Designing a minibinder against an Aspergillus DUF2293 protein

The target is a DUF2293 domain-containing protein from Aspergillus.

Target sequence: MSRTPTKASRSRAARRRRGKRKITPRSPLSILAQTRKNSVLKKRDRGDVVSSSSSKTKLTERRSEPGRPSRLNLLPLSTEPREKNCFRRDASPANYQFVPKGDIYITRNCRKLTKESGRIVYVVYDDRGKIILGLRVPADIHAAVIRSAAETADSRAQAVQLRDEKDSAQARQLLRSKFPLMPEESLDTILEHAFLKGSGRVGRTSRLSDEDKAKLAVDAHIRHTHTSYEALLKSGKTRCEARQASKEMVHAIRTAWAGGNVQPTDCLTMRDRVIVID

Starting binder sequence: MSKRRRRFERKLKIARELAKELKNGQGVGEFWIKAFERLIKKGDYKLFRANARAFAKFVEEVKRNE

All structures and effects on binding described here are computed predictions, presumably reasonable guesses but not measurements.

What happens when a binder loop gains a side chain through Gly25His?

Result: The calculation favors this variant, which becomes the best design so far. Gly25 has no stable contact, whereas His25 rests against the target's Trp257. Binder Phe58 also reaches Trp257, although binder Glu61 loses its hydrogen bond to target His226. Covering the tryptophan's broad ring probably accounts for the gain.

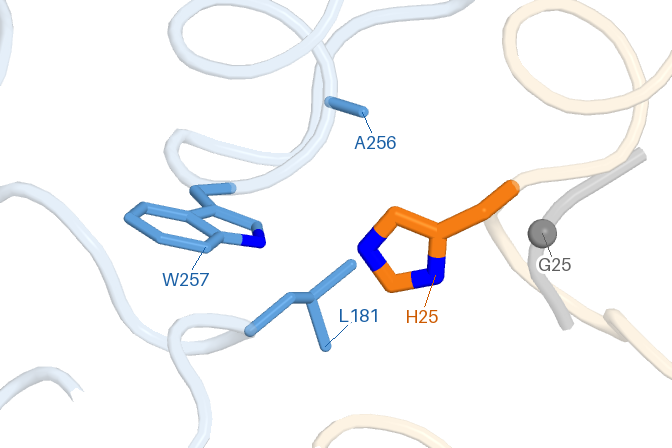
Gly25His, with the old residue in gray, the new side chain in orange and target Leu181, Ala256 and Trp257 in blue. Only one of the repeated predictions is pictured each time, with dashes for its possible hydrogen bonds; the discussion ignores those that don't recur across predictions.

How does Ala15Thr/Phe31Gly, in the binder's first and second helices, fare?

Result: It is strongly disfavored. Beforehand, Ala15 only grazes target Leu32, while Phe31 lies against target Glu248, Met249, Cys267, Leu268 and Arg271. Afterward, the binder cannot be placed reliably. Glycine removes a large packing surface and tends to destabilize helices, making it the likelier cause, but the threonine may contribute.

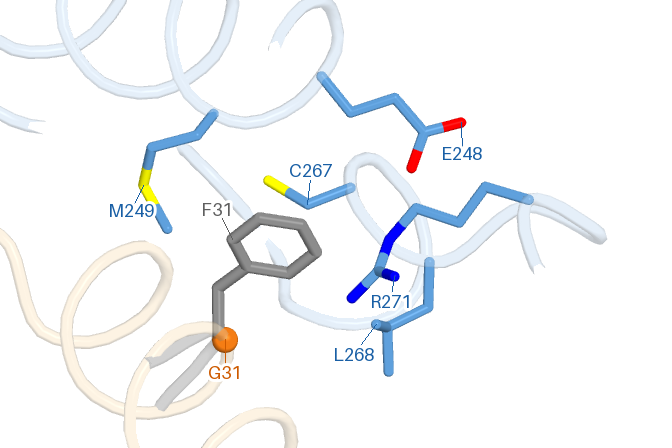
Phe31Gly, overlaid on the earlier pose, with target Glu248, Met249, Cys267, Leu268 and Arg271.

Does reversing a charge in the binder's third helix, with Lys46Glu, matter?

Result: The calculation is essentially indifferent, and Lys46 stays. Neither side chain makes lasting contact with the target, which probably explains the tolerance. Binder His25 loses its packing on target Trp257, so that contact alone may not explain the earlier gain.

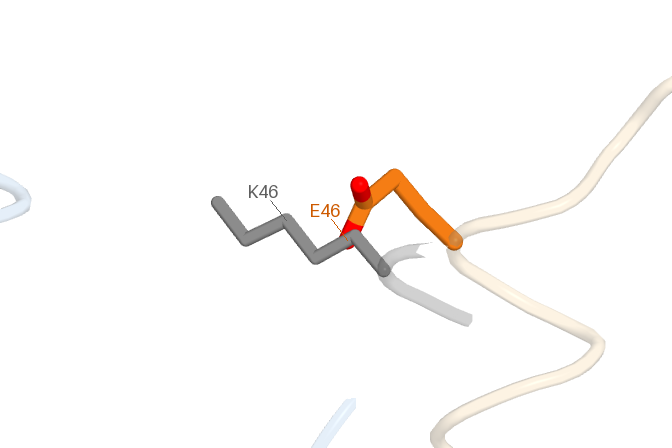
Lys46Glu, with no target residue near enough to draw.

What about Ala35Arg, in the binder's second helix?

Result: This variant is disfavored and set aside. Ala35 lightly touches target Arg271, while Arg35 only brushes target Ala245 and Met249. A long, charged side chain may be a poor match for these nonpolar neighbors, and it adds little packing in return.

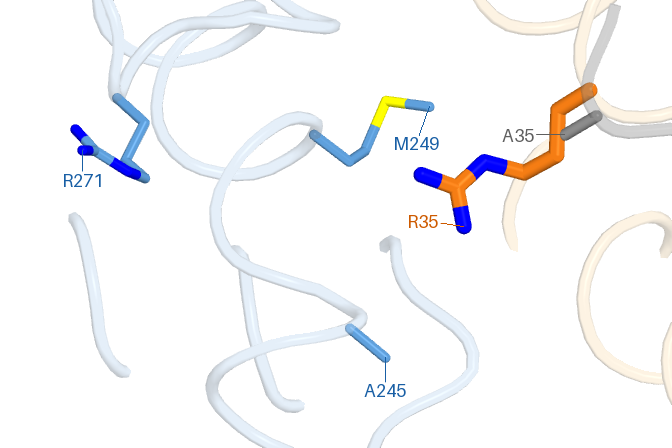
Ala35Arg beside target Ala245, Met249 and Arg271.

What follows from Ala54Leu/Phe55Met, at adjacent positions in the binder's third helix?

Result: The calculation disfavors the pair by a wide margin. Ala54 sits against target His226 and Thr227, and Phe55 against target Leu32, but the variant has no dependable docking position. Leucine may crowd a space suited to alanine, or flexible methionine may replace the ring poorly. The two effects cannot be separated.

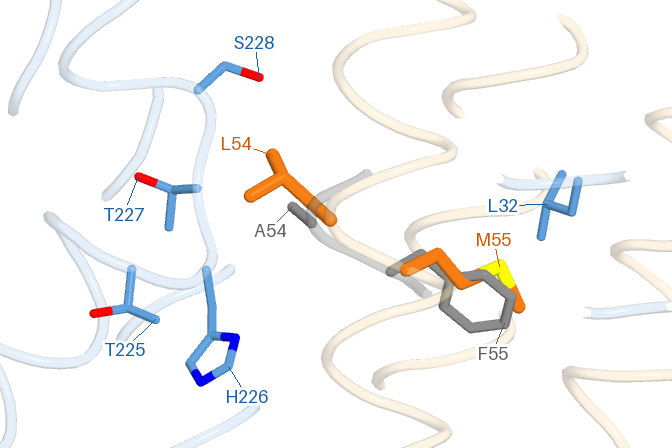
Ala54Leu/Phe55Met with target Leu32, Thr225, His226, Thr227 and Ser228.

And if the binder's first helix takes an aromatic ring, through Lys11Phe?

Result: The substitution is heavily disfavored. Lys11 hydrogen-bonds to the backbone of target Ile31. Phe11 instead meets target Pro28, Leu29 and Leu32, and the binder shifts, bringing its Arg10 onto target Leu29 and its Ile14 onto target Leu32 and Arg36. The lysine may help set the binder's position, and the added packing apparently does not compensate for losing it.

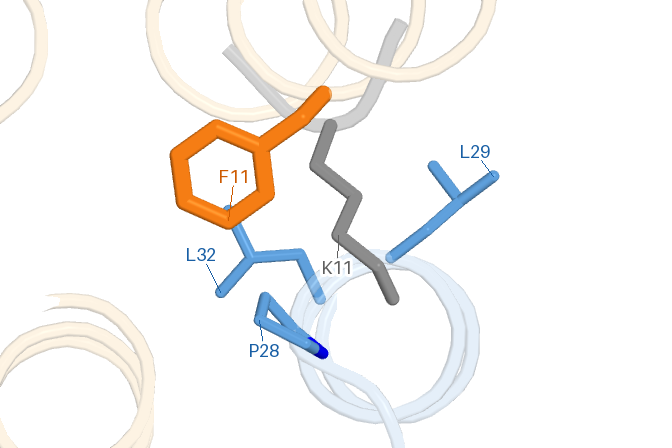
Lys11Phe, with the old binder overlaid on the new pose, near target Pro28, Leu29 and Leu32.

How does the binder's second helix respond to Lys34Met?

Result: This too is strongly disfavored by the calculation. Lys34 leans on target Leu268, and with methionine no trustworthy arrangement of the complex emerges. Methionine ought to suit a leucine neighbor, so the contacts do not explain the outcome.

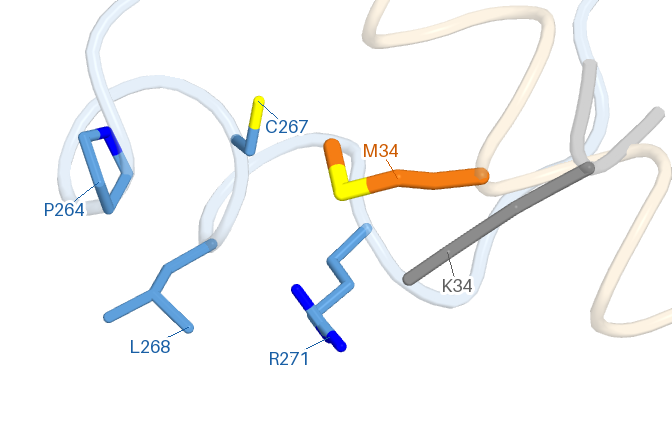
Lys34Met with target Pro264, Cys267, Leu268 and Arg271.

What comes of His25Met/Phe31Leu, in the binder's loop and second helix?

Result: The pair is favored and is carried forward as the best design so far. Met25 keeps the contact with target Trp257 and adds Ala256. Leu31 retains target Glu248, Met249 and Cys267 but gives up Leu268 and Arg271, while binder Asn65 stops packing against target Glu184. Methionine may fit its nonpolar patch better, and leucine may preserve bulk that glycine lacks, but neither can be credited alone.

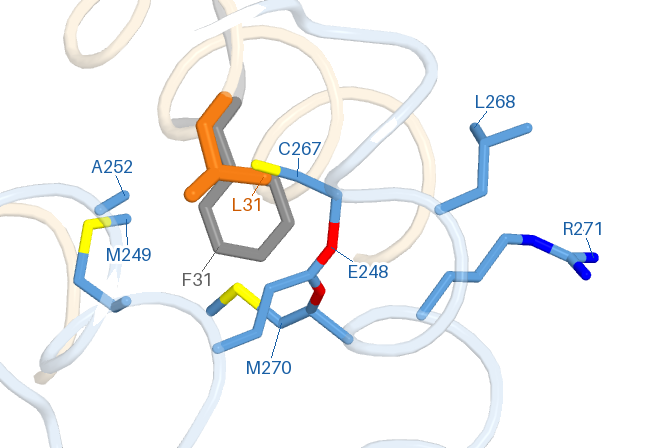
Phe31Leu among target residues including Glu248, Met249, Cys267, Leu268 and Arg271.

Near the end of the binder's third helix, what does Asn65Phe do?

Result: Favored by the calculation, this variant becomes the best design so far. Asn65 touches target Pro183 and hydrogen-bonds to the backbone of target Glu184. Phe65 gives up that bond and spreads across target Arg176, Leu181, Met182 and Pro183. This largely nonpolar surface seems to suit a broad ring better than a small amide.

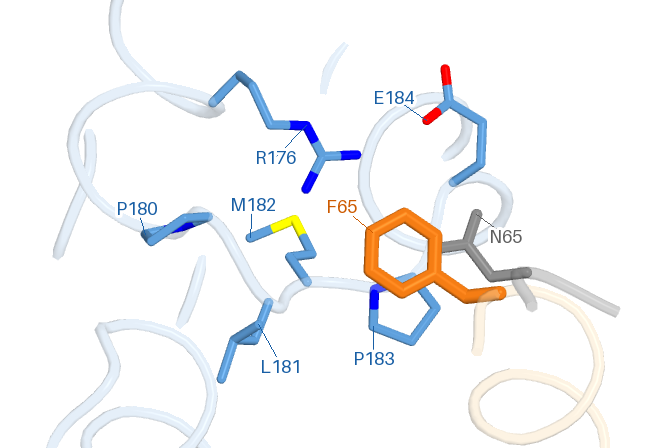
Asn65Phe with target Arg176 and the stretch from Pro180 to Glu184.

How do aromatic rings fare in Val28Tyr/Val62Phe, in the binder's second and third helices?

Result: They are sharply disfavored. Val28 nestles against target Ala252, Ile253 and Val262, and Val62 just reaches target Pro183. With both enlarged, the binder's placement becomes uncertain. Crowding around position 28 is plausible, though either ring could be responsible.

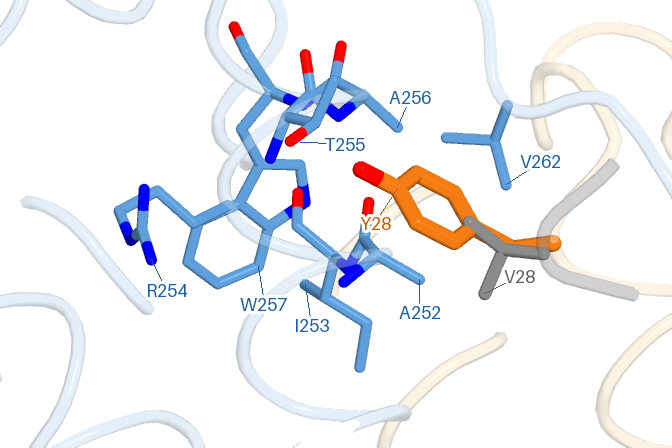
Val28Tyr, superimposed on the earlier pose, with target Ala252 through Trp257 and Val262.

What is the effect of Glu30Lys, a charge reversal in the binder's second helix?

Result: It is neither favored nor disfavored, and Glu30 remains. A faint contact with target Pro264 disappears, while binder Arg53 picks up target Thr35. Position 30 appears too peripheral for its charge to matter much.

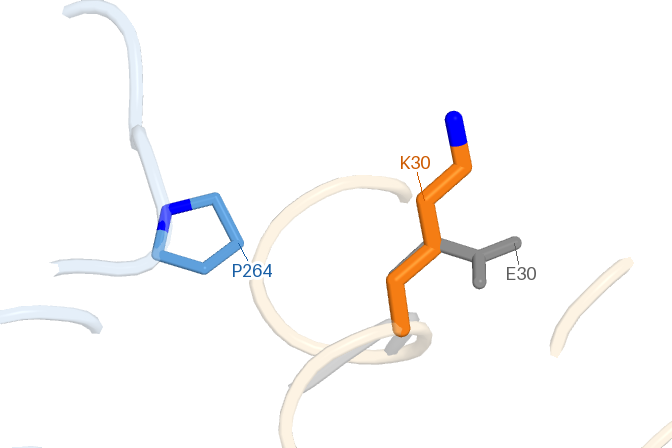
Glu30Lys near target Pro264.

What if two binder side chains shrink, with Glu30Ala/Leu47Ser in the second and third helices?

Result: The calculation shows no real preference, so neither is kept. Ala30 no longer reaches target Pro264, and Ser47 lacks the leucine's contact with target Leu232. Binder Arg53 gains target Thr35, while binder Arg49 loses its packing against target Arg36. The contact between the leucines looks dispensable, unless the other changes offset its loss.

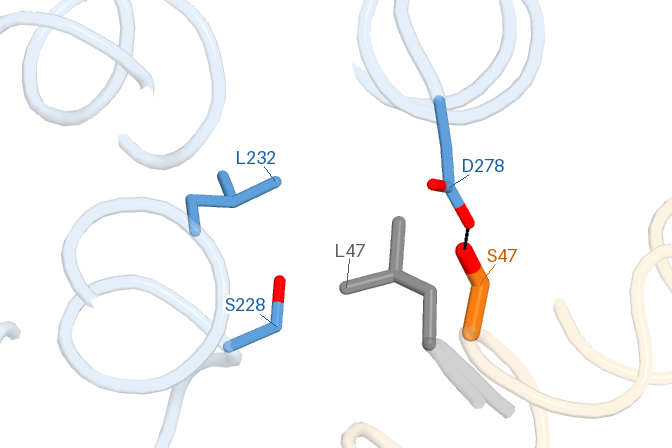
Leu47Ser with target Ser228, Leu232 and Asp278.

Where does Leu18Ile/Glu61Val, in the binder's first and third helices, lead?

Result: The variant is strongly disfavored. Leu18 lies on target Pro28 and Leu29. Glu61 meets target Pro183 and the like-charged Glu185, and hydrogen-bonds to target Ser186. The substitutions leave no convincing bound arrangement. Both new side chains branch next to the backbone, which can weaken helices and alter packing, so either may be at fault.

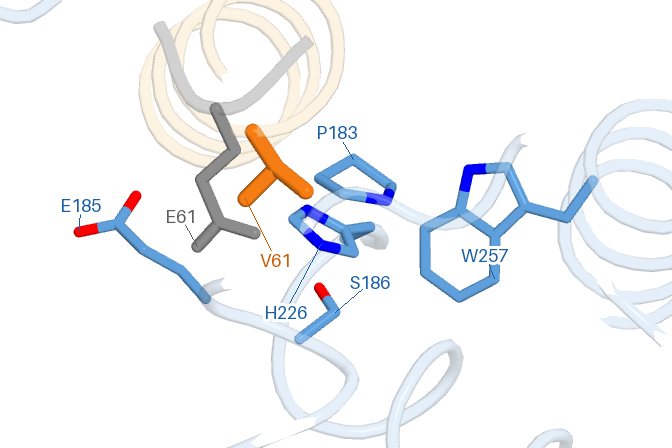
Glu61Val, overlaid on the earlier pose, with target Pro183, Glu185, Ser186, His226 and Trp257.

How does Arg49Val/Glu61Asp, within the binder's third helix, compare?

Result: It comes out about level in the calculation and is not adopted. Arg49 lies against the like-charged target Arg36, whereas Val49 skims target Gln34 and Thr35. Asp61 keeps target Pro183 but loses Glu185 and the bond to Ser186. Reduced repulsion may balance the lost contacts, and that hydrogen bond does not appear essential.

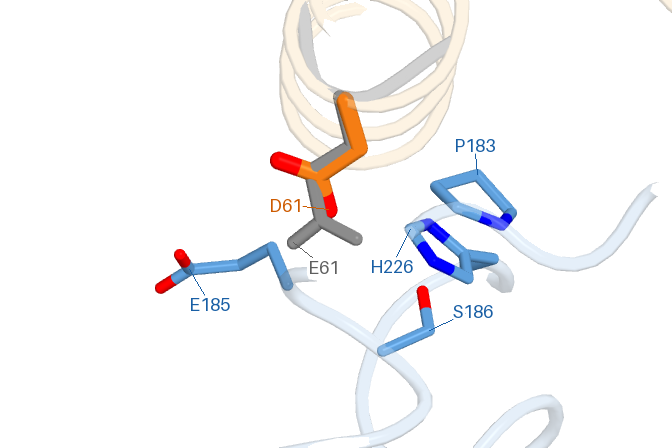
Glu61Asp with target Pro183, Glu185, Ser186 and His226.

The best design overall carries Gly25Met/Phe31Leu/Asn65Phe. The calculation strongly favors it over the starting binder, and its interface is predicted with confidence.

Final binder sequence: MSKRRRRFERKLKIARELAKELKNMQGVGELWIKAFERLIKKGDYKLFRANARAFAKFVEEVKRFE

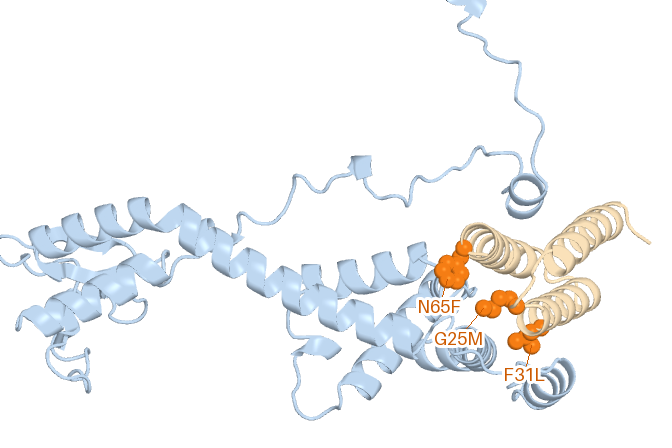
The whole final complex, with the target pale blue, the binder pale orange and side chains that differ from the start as orange spheres.

What, then, does this target want? The predictions favor nonpolar side chains on its nonpolar patches: methionine at binder position 25 against target Leu181, Ala256 and Trp257, leucine at 31 against target Glu248 and Met249, and phenylalanine at 65 over target Leu181 to Pro183. Binder Trp32 and Phe58, never varied, supply aromatic packing around target His226 and Ile253.

The predictions also favor keeping the binder's Lys11, with its hydrogen bond to the target backbone, along with Lys34 and a small Ala35. Paired substitutions suggest, less certainly, retaining Leu18, a compact Val28 and Ala54, an aromatic Phe55 and an acidic residue at 61. Binder positions 30, 46, 47 and 49 appear tolerant. The changes to avoid are phenylalanine at 11, methionine at 34, arginine at 35 and, probably, stripping the side chain from 31 or adding bulk where a small residue already fits.